Substitutions in a nanobody against an ArsR family transcriptional regulator

The target, an ArsR family transcriptional regulator: MVFRKLKSEAEIAIRHLKVLKAVMEKQPIGIFKLSDLLDMPKHRVRYSLRVLEQSGIIVPTQYGAMIRDEGYDKIEEMKKDVNELKDMIQNIEEILNEL

The starting nanobody, numbered sequentially rather than by an antibody scheme: QVQLVESGGGLAKPGGSLRLSCVATGTIKSIIDAGWYRQAPGKDRELVAEILGGDGPDYADSVKGRFTISRDDAKNAVYLQMSDLKSEDTAVYYCNIRVSQRVSGRYTYPDYWGQGTRVTVSS

The predicted pose of the binder on its target:
Amino acid sequence: MVFRKLKSEAEIAIRHLKVLKAVMEKQPIGIFKLSDLLDMPKHRVRYSLRVLEQSGIIVPTQYGAMIRDEGYDKIEEMKKDVNELKDMIQNIEEILNEL
Amino acid sequence: QVQLVESGGGLAKPGGSLRLSCVATGTIKSIIDAGWYRQAPGKDRELVAEILGGDGPDYADSVKGRFTISRDDAKNAVYLQMSDLKSEDTAVYYCNIRVSQRVSGRYTYPDYWGQGTRVTVSS
């Protein structure tokens, strides 16, 4: 399927954002509590937290994950990036509809 | 530079006890996550016990009720109390910690591994 990889990456992004939302609402919060809250396996939570750390959005602490000060700016950047993706998806749809 | 110093391994009889220690040396701000892993000859390294930031402890099924992980933040130390030892507990035990540290004015969050300490349980 032509869009298999794109759909897979979108699903992964959704998981990261669910973890981020839970951290924003419940910080400081650890992997076990996130896993229970989101009904998500611990290894997926751990992976999402590491991605969010590398992106500069969260910081790990001995009390759990927290949003770092610079993280709020990076979240706003992601909102702008999503708008570009929406435009790209709309263009894909337009081309398909011309077929 | 952070180094982990492991101690407390050795020879034990079935039913015996050992206490493993892992002390982080060097300049760290805090221990975030800590765990003990083990590797028996010819097997993959496996998680034994862990304390994660904001959570824990958690244990492998094979050691629940027999082993206890703990930490002492004042000493930057992590311990594994091993009780009711069995022959299948024979392995090299490694501590793993994730720390908060400040290097050149920046916070970093690296993981460190100990060199390993041997535990042998034989009758």
């Amino acid at each position: 399927m032509v869009f298999r990889k794109l759909k897979s990456e979108a699903e992964i992004a959704i998981r990261h954002l669910k973890v981020l939302k839970a951290v924003m609402e419940k910080q400081p919060i650890g992997i076990f509590k996130l896993s229970d809250l989101l009904d998500m396996p611990k290894h997926r939570v751990r992976y999402s937290l590491r991605v969010l750390e590398q992106s500069g959005i969260i910081v790990p602490t001995q009390y759990g994950a927290m949003i770092r000060d610079e993280g709020y700016d990076k979240i706003e950047e992601m909102k702008k990036d999503v708008n570009e993706l929406k435009d790209m998806i709309q263009n894909i749809e337009e081309i398909l509809n011309e077929l | 530079q952070v180094q982990l110093v492991e101690s407390g391994g050795g020879l034990a009889k079935p039913g015996g006890s050992l206490r493993l220690s892992c002390v982080a040396t060097g300049t760290i701000k805090s221990i975030i996550d800590a765990g003990w892993y083990r590797q028996a000859p010819g097997k993959d390294r496996e998680l034994v016990a862990e304390i994660l930031g904001g959570d824990g402890p958690d244990y492998a099924d094979s050691v629940k009720g027999r082993f206890t992980i703990s930490r002492d933040d004042a000493k930057n130390a992590v311990y594994l109390q091993m009780s009711d030892l069995k022959s299948e507990d024979t392995a090299v035990y490694y501590c793993n910690i994730r720390v908060s540290q400040r290097v050149s004015g920046r916070y970093t969050y690296p993981d460190y591994w100990g060199q390993g300490t041997r535990v042998t349980v034989s009758s």

All structures and binding changes here are computed predictions, not measurements.

1. Does changing the binder's D to F at position 55 and D to Y at position 111 hurt binding? Yes, predicted binding suffers. In the starting binder, D55 in CDR2 hydrogen-bonds to the backbone of target I31 and F32 and pairs with target K33, while D111 in CDR3 pairs with target R50. Aromatic rings cannot replace these salt bridges, which may explain why the variant has no reliable placement.

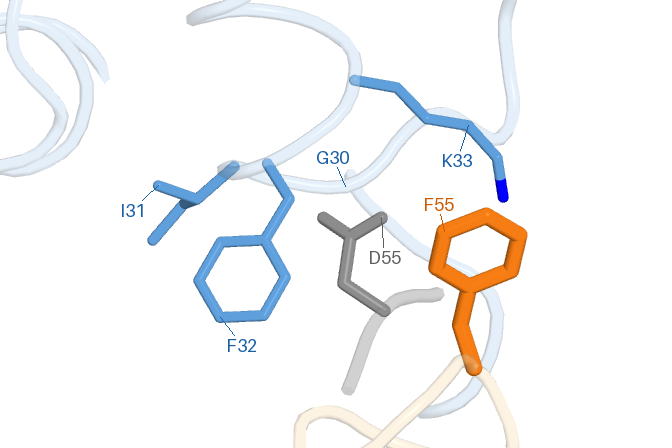
D to F at position 55, overlaid on the earlier pose, with the old side chain gray, the new one orange and target G30, I31, F32 and K33 blue. These views use one predicted model apiece and draw its polar contacts as dashes; the text goes by what most predictions agree on, which may be fewer bonds.

2. With I to V at position 32, D to Y at position 55 and Y to D at position 109, is the binder less sticky? Yes, it is predicted to be, and its pose is uncertain. Binder I32 and Y109 originally rest against the target's V59 to T61 stretch, so shrinking them probably sacrifices packing, in addition to any loss at position 55.

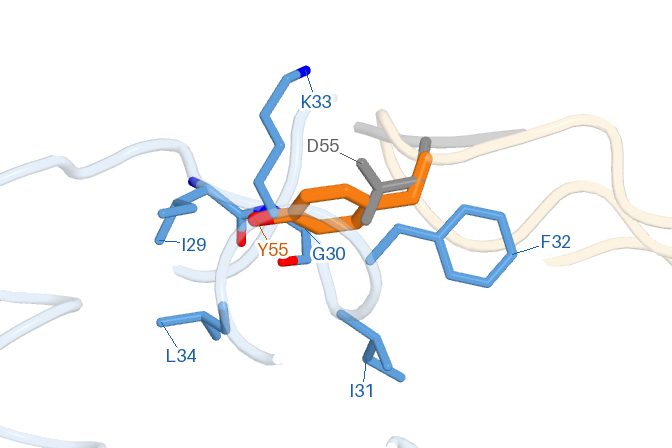
D to Y at position 55, overlaid on the earlier pose beside target I29 to L34.

3. Do D to Q at position 55 and R to D at position 98 compromise binding? Yes, modelled binding is compromised, with no dependable pose. Binder R98 forms a salt bridge with target E53, which an aspartate would be expected to repel. Glutamine also removes the charge facing target K33.

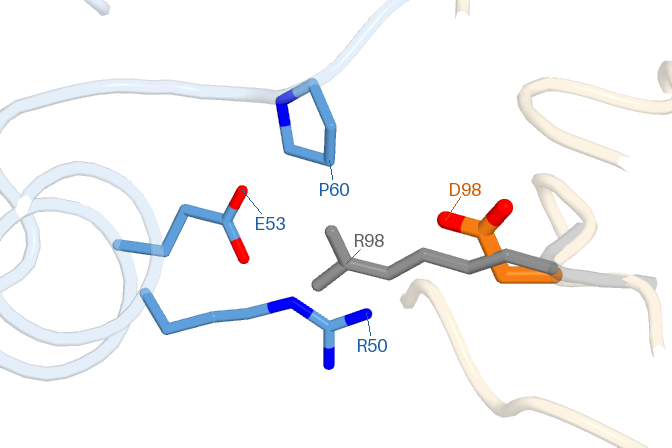
R to D at position 98, overlaid on the earlier pose beside target R50, E53 and P60.

4. Would S to Y at position 30 and G to A at position 53 hurt binding? No, they are predicted to help, and both carry forward. Where binder S30 only grazes target Q62, Y30 lies against target T61 and Q62 and hydrogen-bonds to the P60 backbone. Binder A53 also meets Q62 more closely than glycine does. Together these gains apparently outweigh losing the backbone bond from binder G54 to target Q62 and the salt bridge from binder D55 to target K33.

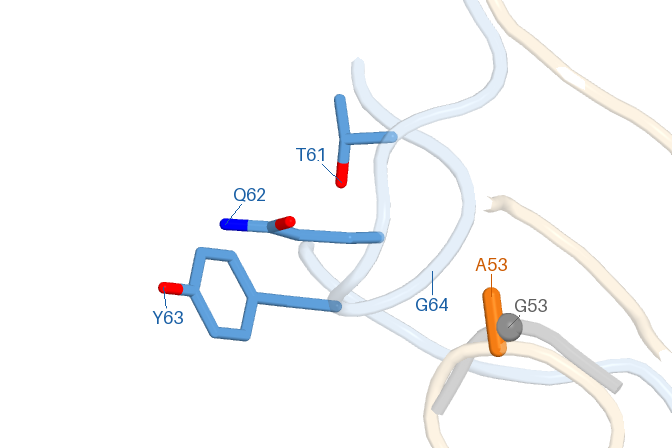
G to A at position 53, with target T61, Q62, Y63 and G64.

5. Do L to V at position 52 and G to D at position 54 make the best design so far less sticky? Yes, much less in the prediction, which finds no convincing pose. Valine may fall short of target I31, which binder L52 touches. Binder G54 bonds to target K33 through its backbone, possibly in a conformation that aspartate disfavors.

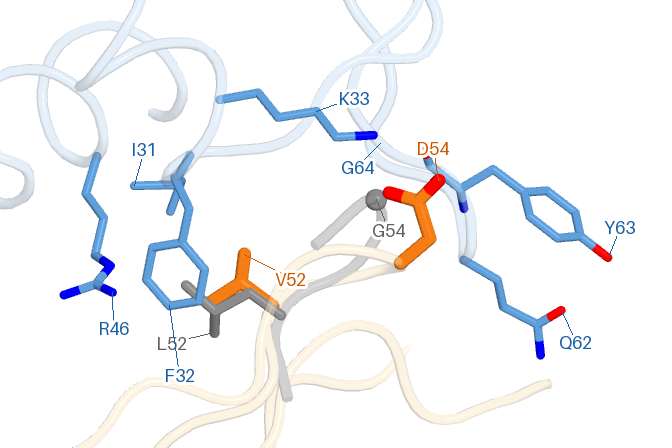
L to V at position 52 and G to D at position 54, with target residues including I31, F32, K33 and Q62.

6. Is binding compromised by K to L at position 29 and R to G at position 106? No, computed binding strengthens, and both substitutions are kept. Neither position touches the target consistently before or after, and binder E50 loses its salt bridge with target R46. The contacts do not explain this gain.

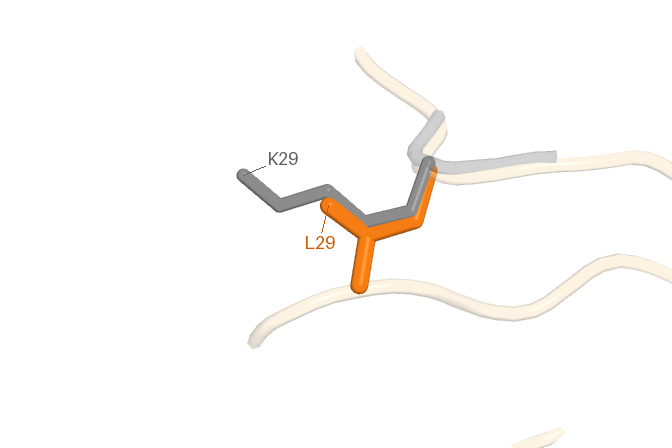
K to L at position 29, with no target residue near enough to draw.

7. Does it hurt to change Y to A at position 30, D to N at position 58 and R to L at position 102? Yes, predicted binding suffers. Binder A30 still meets target Q62 but gives up tyrosine's contact with T61 and bond to P60, the likeliest cost. Binder N58 settles against target F32 and binder I32 against target T61, while position 102 makes no lasting contact.

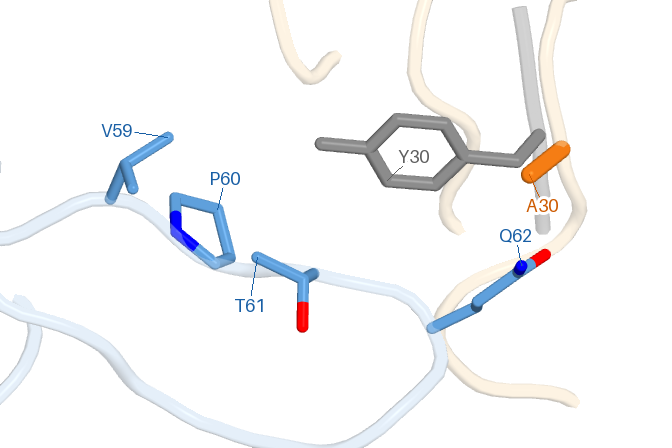
Y to A at position 30, with target V59, P60, T61 and Q62.

8. With Y to P at position 30 and Y to A at position 109, is the binder less sticky? Yes, its predicted grip is far weaker, and its placement is unclear. Both binder tyrosines cover the target's V59 to Q62 stretch, which these small replacements probably cannot do. Proline may also distort CDR1.

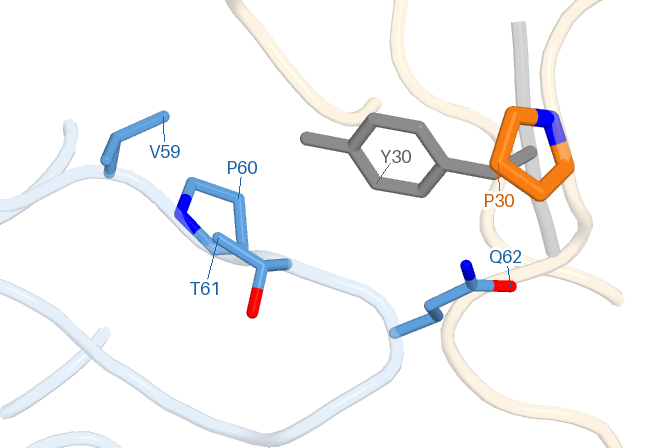
Y to P at position 30, with target V59 to Q62.

9. Do R to Y at position 98 and S to R at position 104 compromise binding? Yes, modelled binding weakens. Binder Y98 lies against target R50 and P60 and removes a close pairing of positive charges, but it forfeits the salt bridge to target E53. That bridge seems to matter more, even though binder Y109 now touches E53. Position 104 has no stable contact either way.

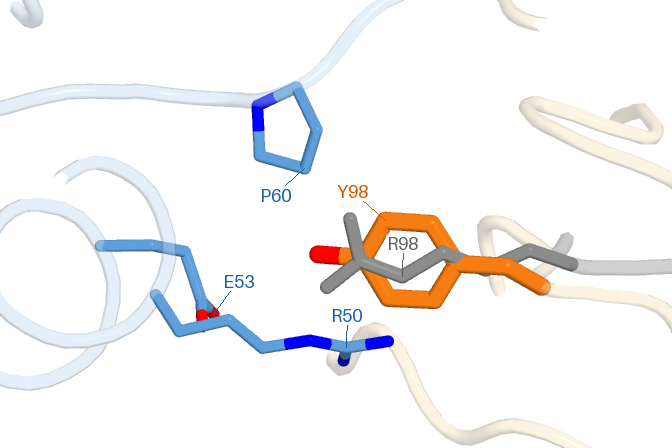
R to Y at position 98, with target R50, E53 and P60.

10. Would L to F at position 52 and A to S at position 53 hurt binding? Yes, predicted binding suffers badly, leaving no trustworthy pose. Binder L52 and A53 fit against target I31 and Q62 respectively. A rigid ring may not suit leucine's space, and serine adds a hydroxyl that may lack a partner.

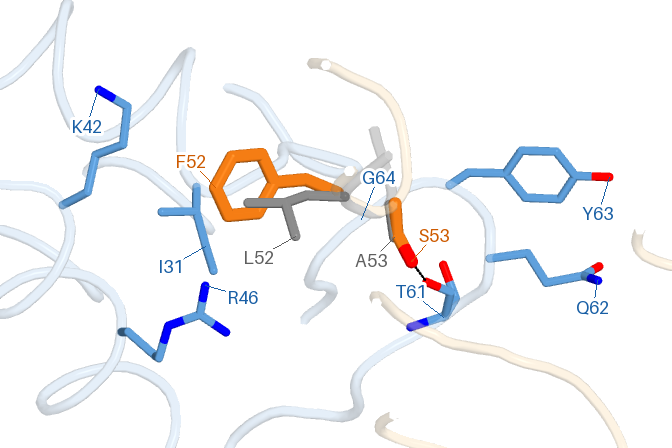
L to F at position 52 and A to S at position 53, with target residues including I31, R46 and Q62.

11. Is the binder less sticky with Y to S at position 30 and R to I at position 102? Yes, according to the prediction. Serine reaches target Q62 but lacks tyrosine's hold on T61 and the P60 backbone. Binder I32 picks up T61, apparently without making up the difference, and position 102 still has no regular partner.

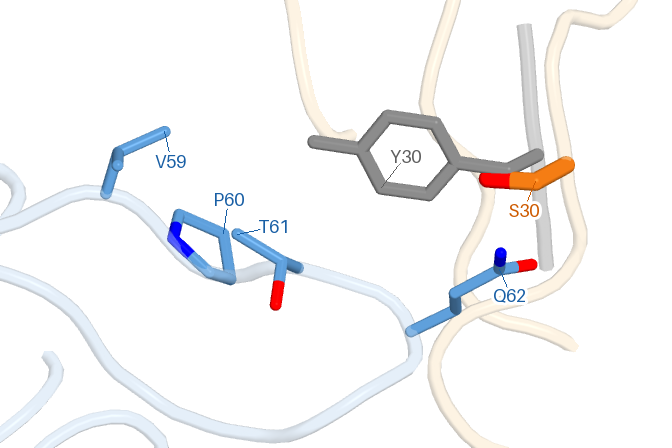
Y to S at position 30, with target V59 to Q62.

12. Do I to V at position 31, D to G at position 55 and R to H at position 98 compromise binding? Yes, severely in the model, which cannot place the variant reliably. Binder I31 only brushes target Q62, so the other substitutions are likelier causes. Glycine has no side chain to bond with the target's I31 to K33 backbone, and histidine, short and mostly neutral, is a poor partner for target E53.

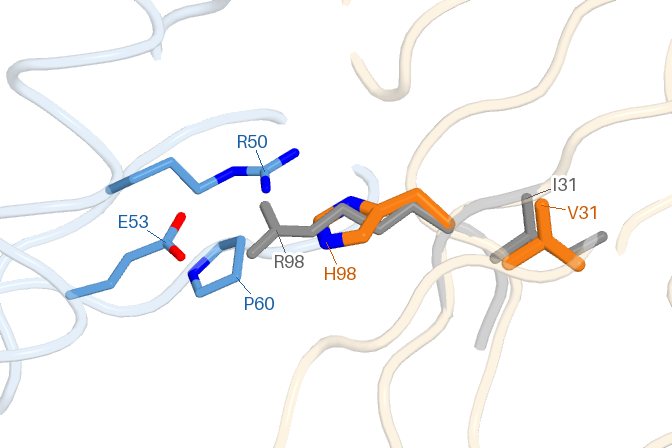
R to H at position 98 and I to V at position 31, overlaid on the earlier pose with target R50, E53 and P60.

13. Does changing Y to S at position 30 and L to H at position 52 hurt? Yes, predicted binding falls sharply and the pose becomes uncertain. Variant 11 carries the same serine with a smaller loss, suggesting that polar histidine is a poor replacement for leucine against the target's hydrophobic I31.

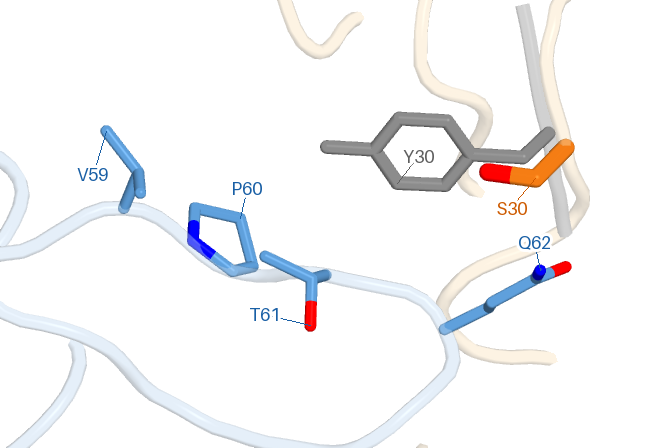
Y to S at position 30, beside target V59, P60, T61 and Q62.

14. With A to V at position 34, D to H at position 58 and Y to E at position 107, is the binder less sticky? No, it is predicted to be stickier, and this becomes the best design so far. Binder D58 only skims target F32 and K42, whereas H58 sets its ring against F32. That may help, but positions 34 and 107 could contribute despite making no persistent contact.

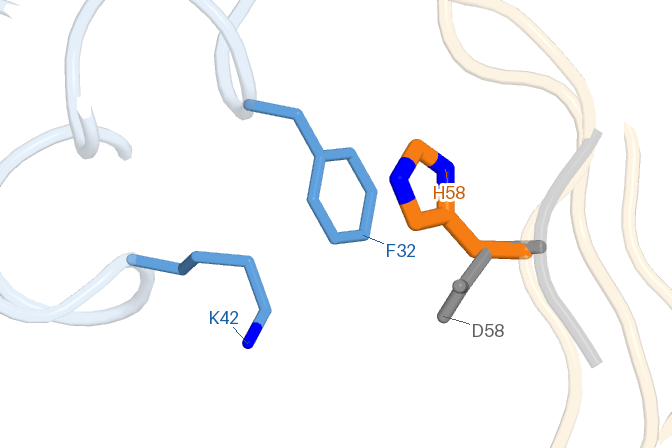
D to H at position 58, with target F32 and K42.

15. Is binding compromised by G to H at position 54, H to Y at position 58 and D to Y at position 111? Yes, computed binding drops steeply. Binder H54 gains a backbone bond to target Q62 and contact with Y63, and binder Y58 still meets target F32. However, position 111 loses its salt bridge to target R50, and binder R98 no longer rests against that residue. Binder Y30 and D55 also lose their bonds to target P60 and I31 respectively, suggesting a wider disturbance.

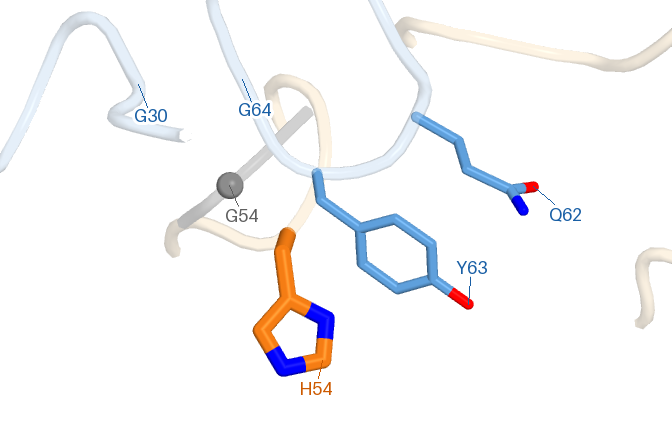
G to H at position 54, with target G30, Q62, Y63 and G64.

16. Would Y to H at position 30 and E to F at position 50 hurt binding? Yes, predicted binding suffers greatly. Histidine keeps contact with target Q62 but loses T61 and the bond to P60. Binder F50 touches target F32 just as glutamate does, so the contacts only partly explain a loss this large.

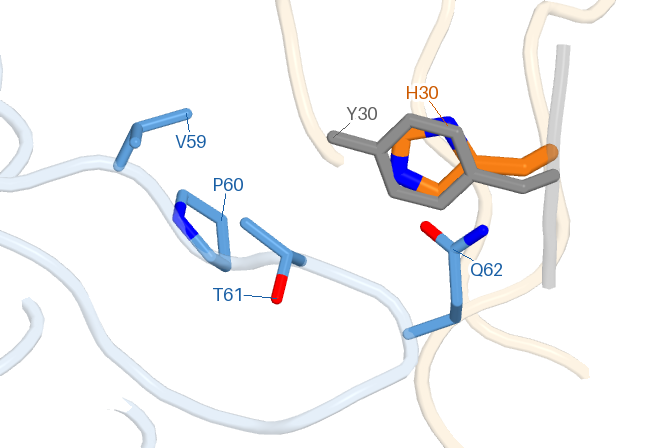
Y to H at position 30, with target V59 to Q62.

17. Do D to E at position 55 and R to K at position 98 make the binder less sticky? Yes, far less in the model, with no credible pose. Both charges are preserved, so geometry probably matters. Glutamate may be too long for the target's I31 to K33 backbone, and lysine lacks the broad bonding group that arginine offers target E53.

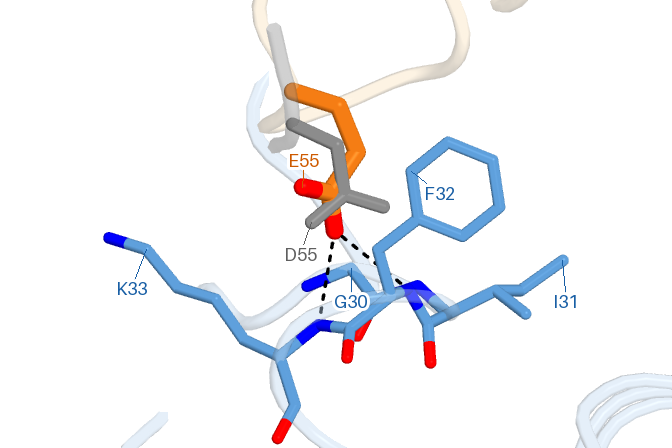
D to E at position 55, with target G30 to K33.

18. Do Y to A at position 30 and H to N at position 58 compromise binding? Yes, it is expected to weaken. Asparagine maintains contact with target F32, but alanine again retains only Q62 among tyrosine's target partners. As in variant 7, this points toward position 30 without isolating it.

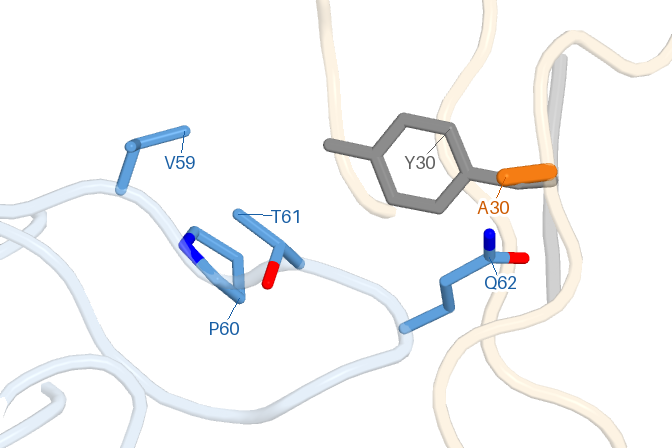
Y to A at position 30, beside target V59 to Q62.

19. Does it hurt to change Y to E at position 30, I to E at position 31 and D to N at position 55? Yes, predicted binding is far worse, and the binder sits differently. Binder E31 forms salt bridges with target K42 and R46, but E30 has no consistent partner. Binder N55 bonds to the backbone of target H43 instead of I31 to K33. The new charge pairs seem a poor exchange for the earlier fit.

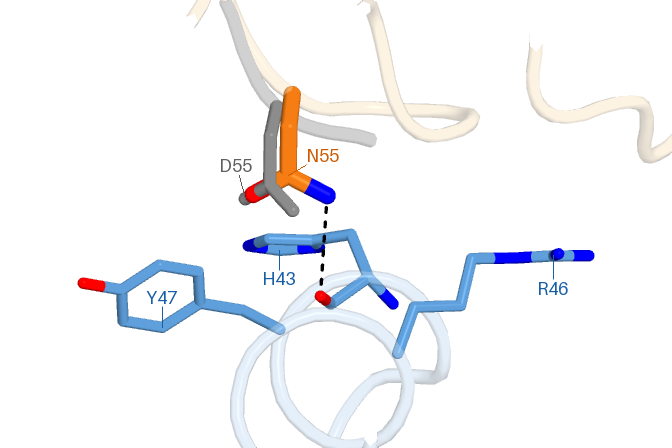
D to N at position 55, with the old binder overlaid on the new pose beside target H43, R46 and Y47.

The best design overall is variant 14, which also carries the substitutions from variants 4 and 6. It is predicted to bind far better than the starting nanobody, with moderate confidence in its modelled interface.

Its sequence: QVQLVESGGGLAKPGGSLRLSCVATGTILYIIDVGWYRQAPGKDRELVAEILAGDGPHYADSVKGRFTISRDDAKNAVYLQMSDLKSEDTAVYYCNIRVSQRVSGGETYPDYWGQGTRVTVSS

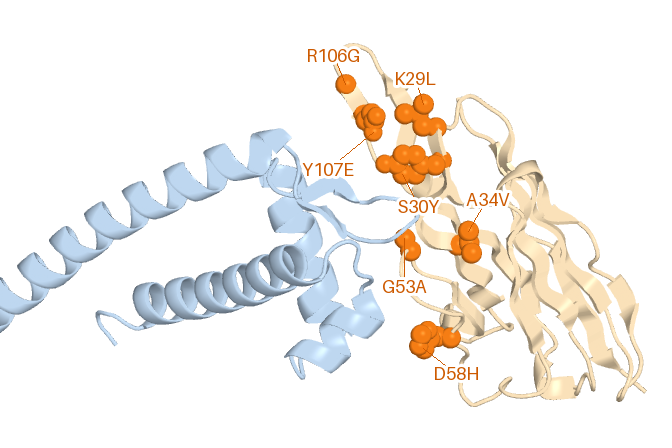
The final complex, with the target pale blue, the binder pale orange and side chains that differ from the start as orange spheres.

The predictions favor a binder that holds three parts of this target. At target G30 to K33, they favor a short carboxylate at binder position 55 to accept backbone hydrogen bonds, hydrophobic leucine at 52 and glycine at 54, with binder E50 and H58 against target F32. Along target V59 to Q62, they favor tyrosine at binder position 30 for both packing and a hydrogen bond, supported by the binder's aliphatic I32, small A53 and aromatic Y109. At target E53 and R50, they favor the opposite charges of binder R98 and D111.

The predictions argue against shrinking those tyrosines, reshaping binder L52, enlarging G54, or replacing D55 and R98, even with residues of the same charge. Every variant combines substitutions, so each of these preferences remains an inference.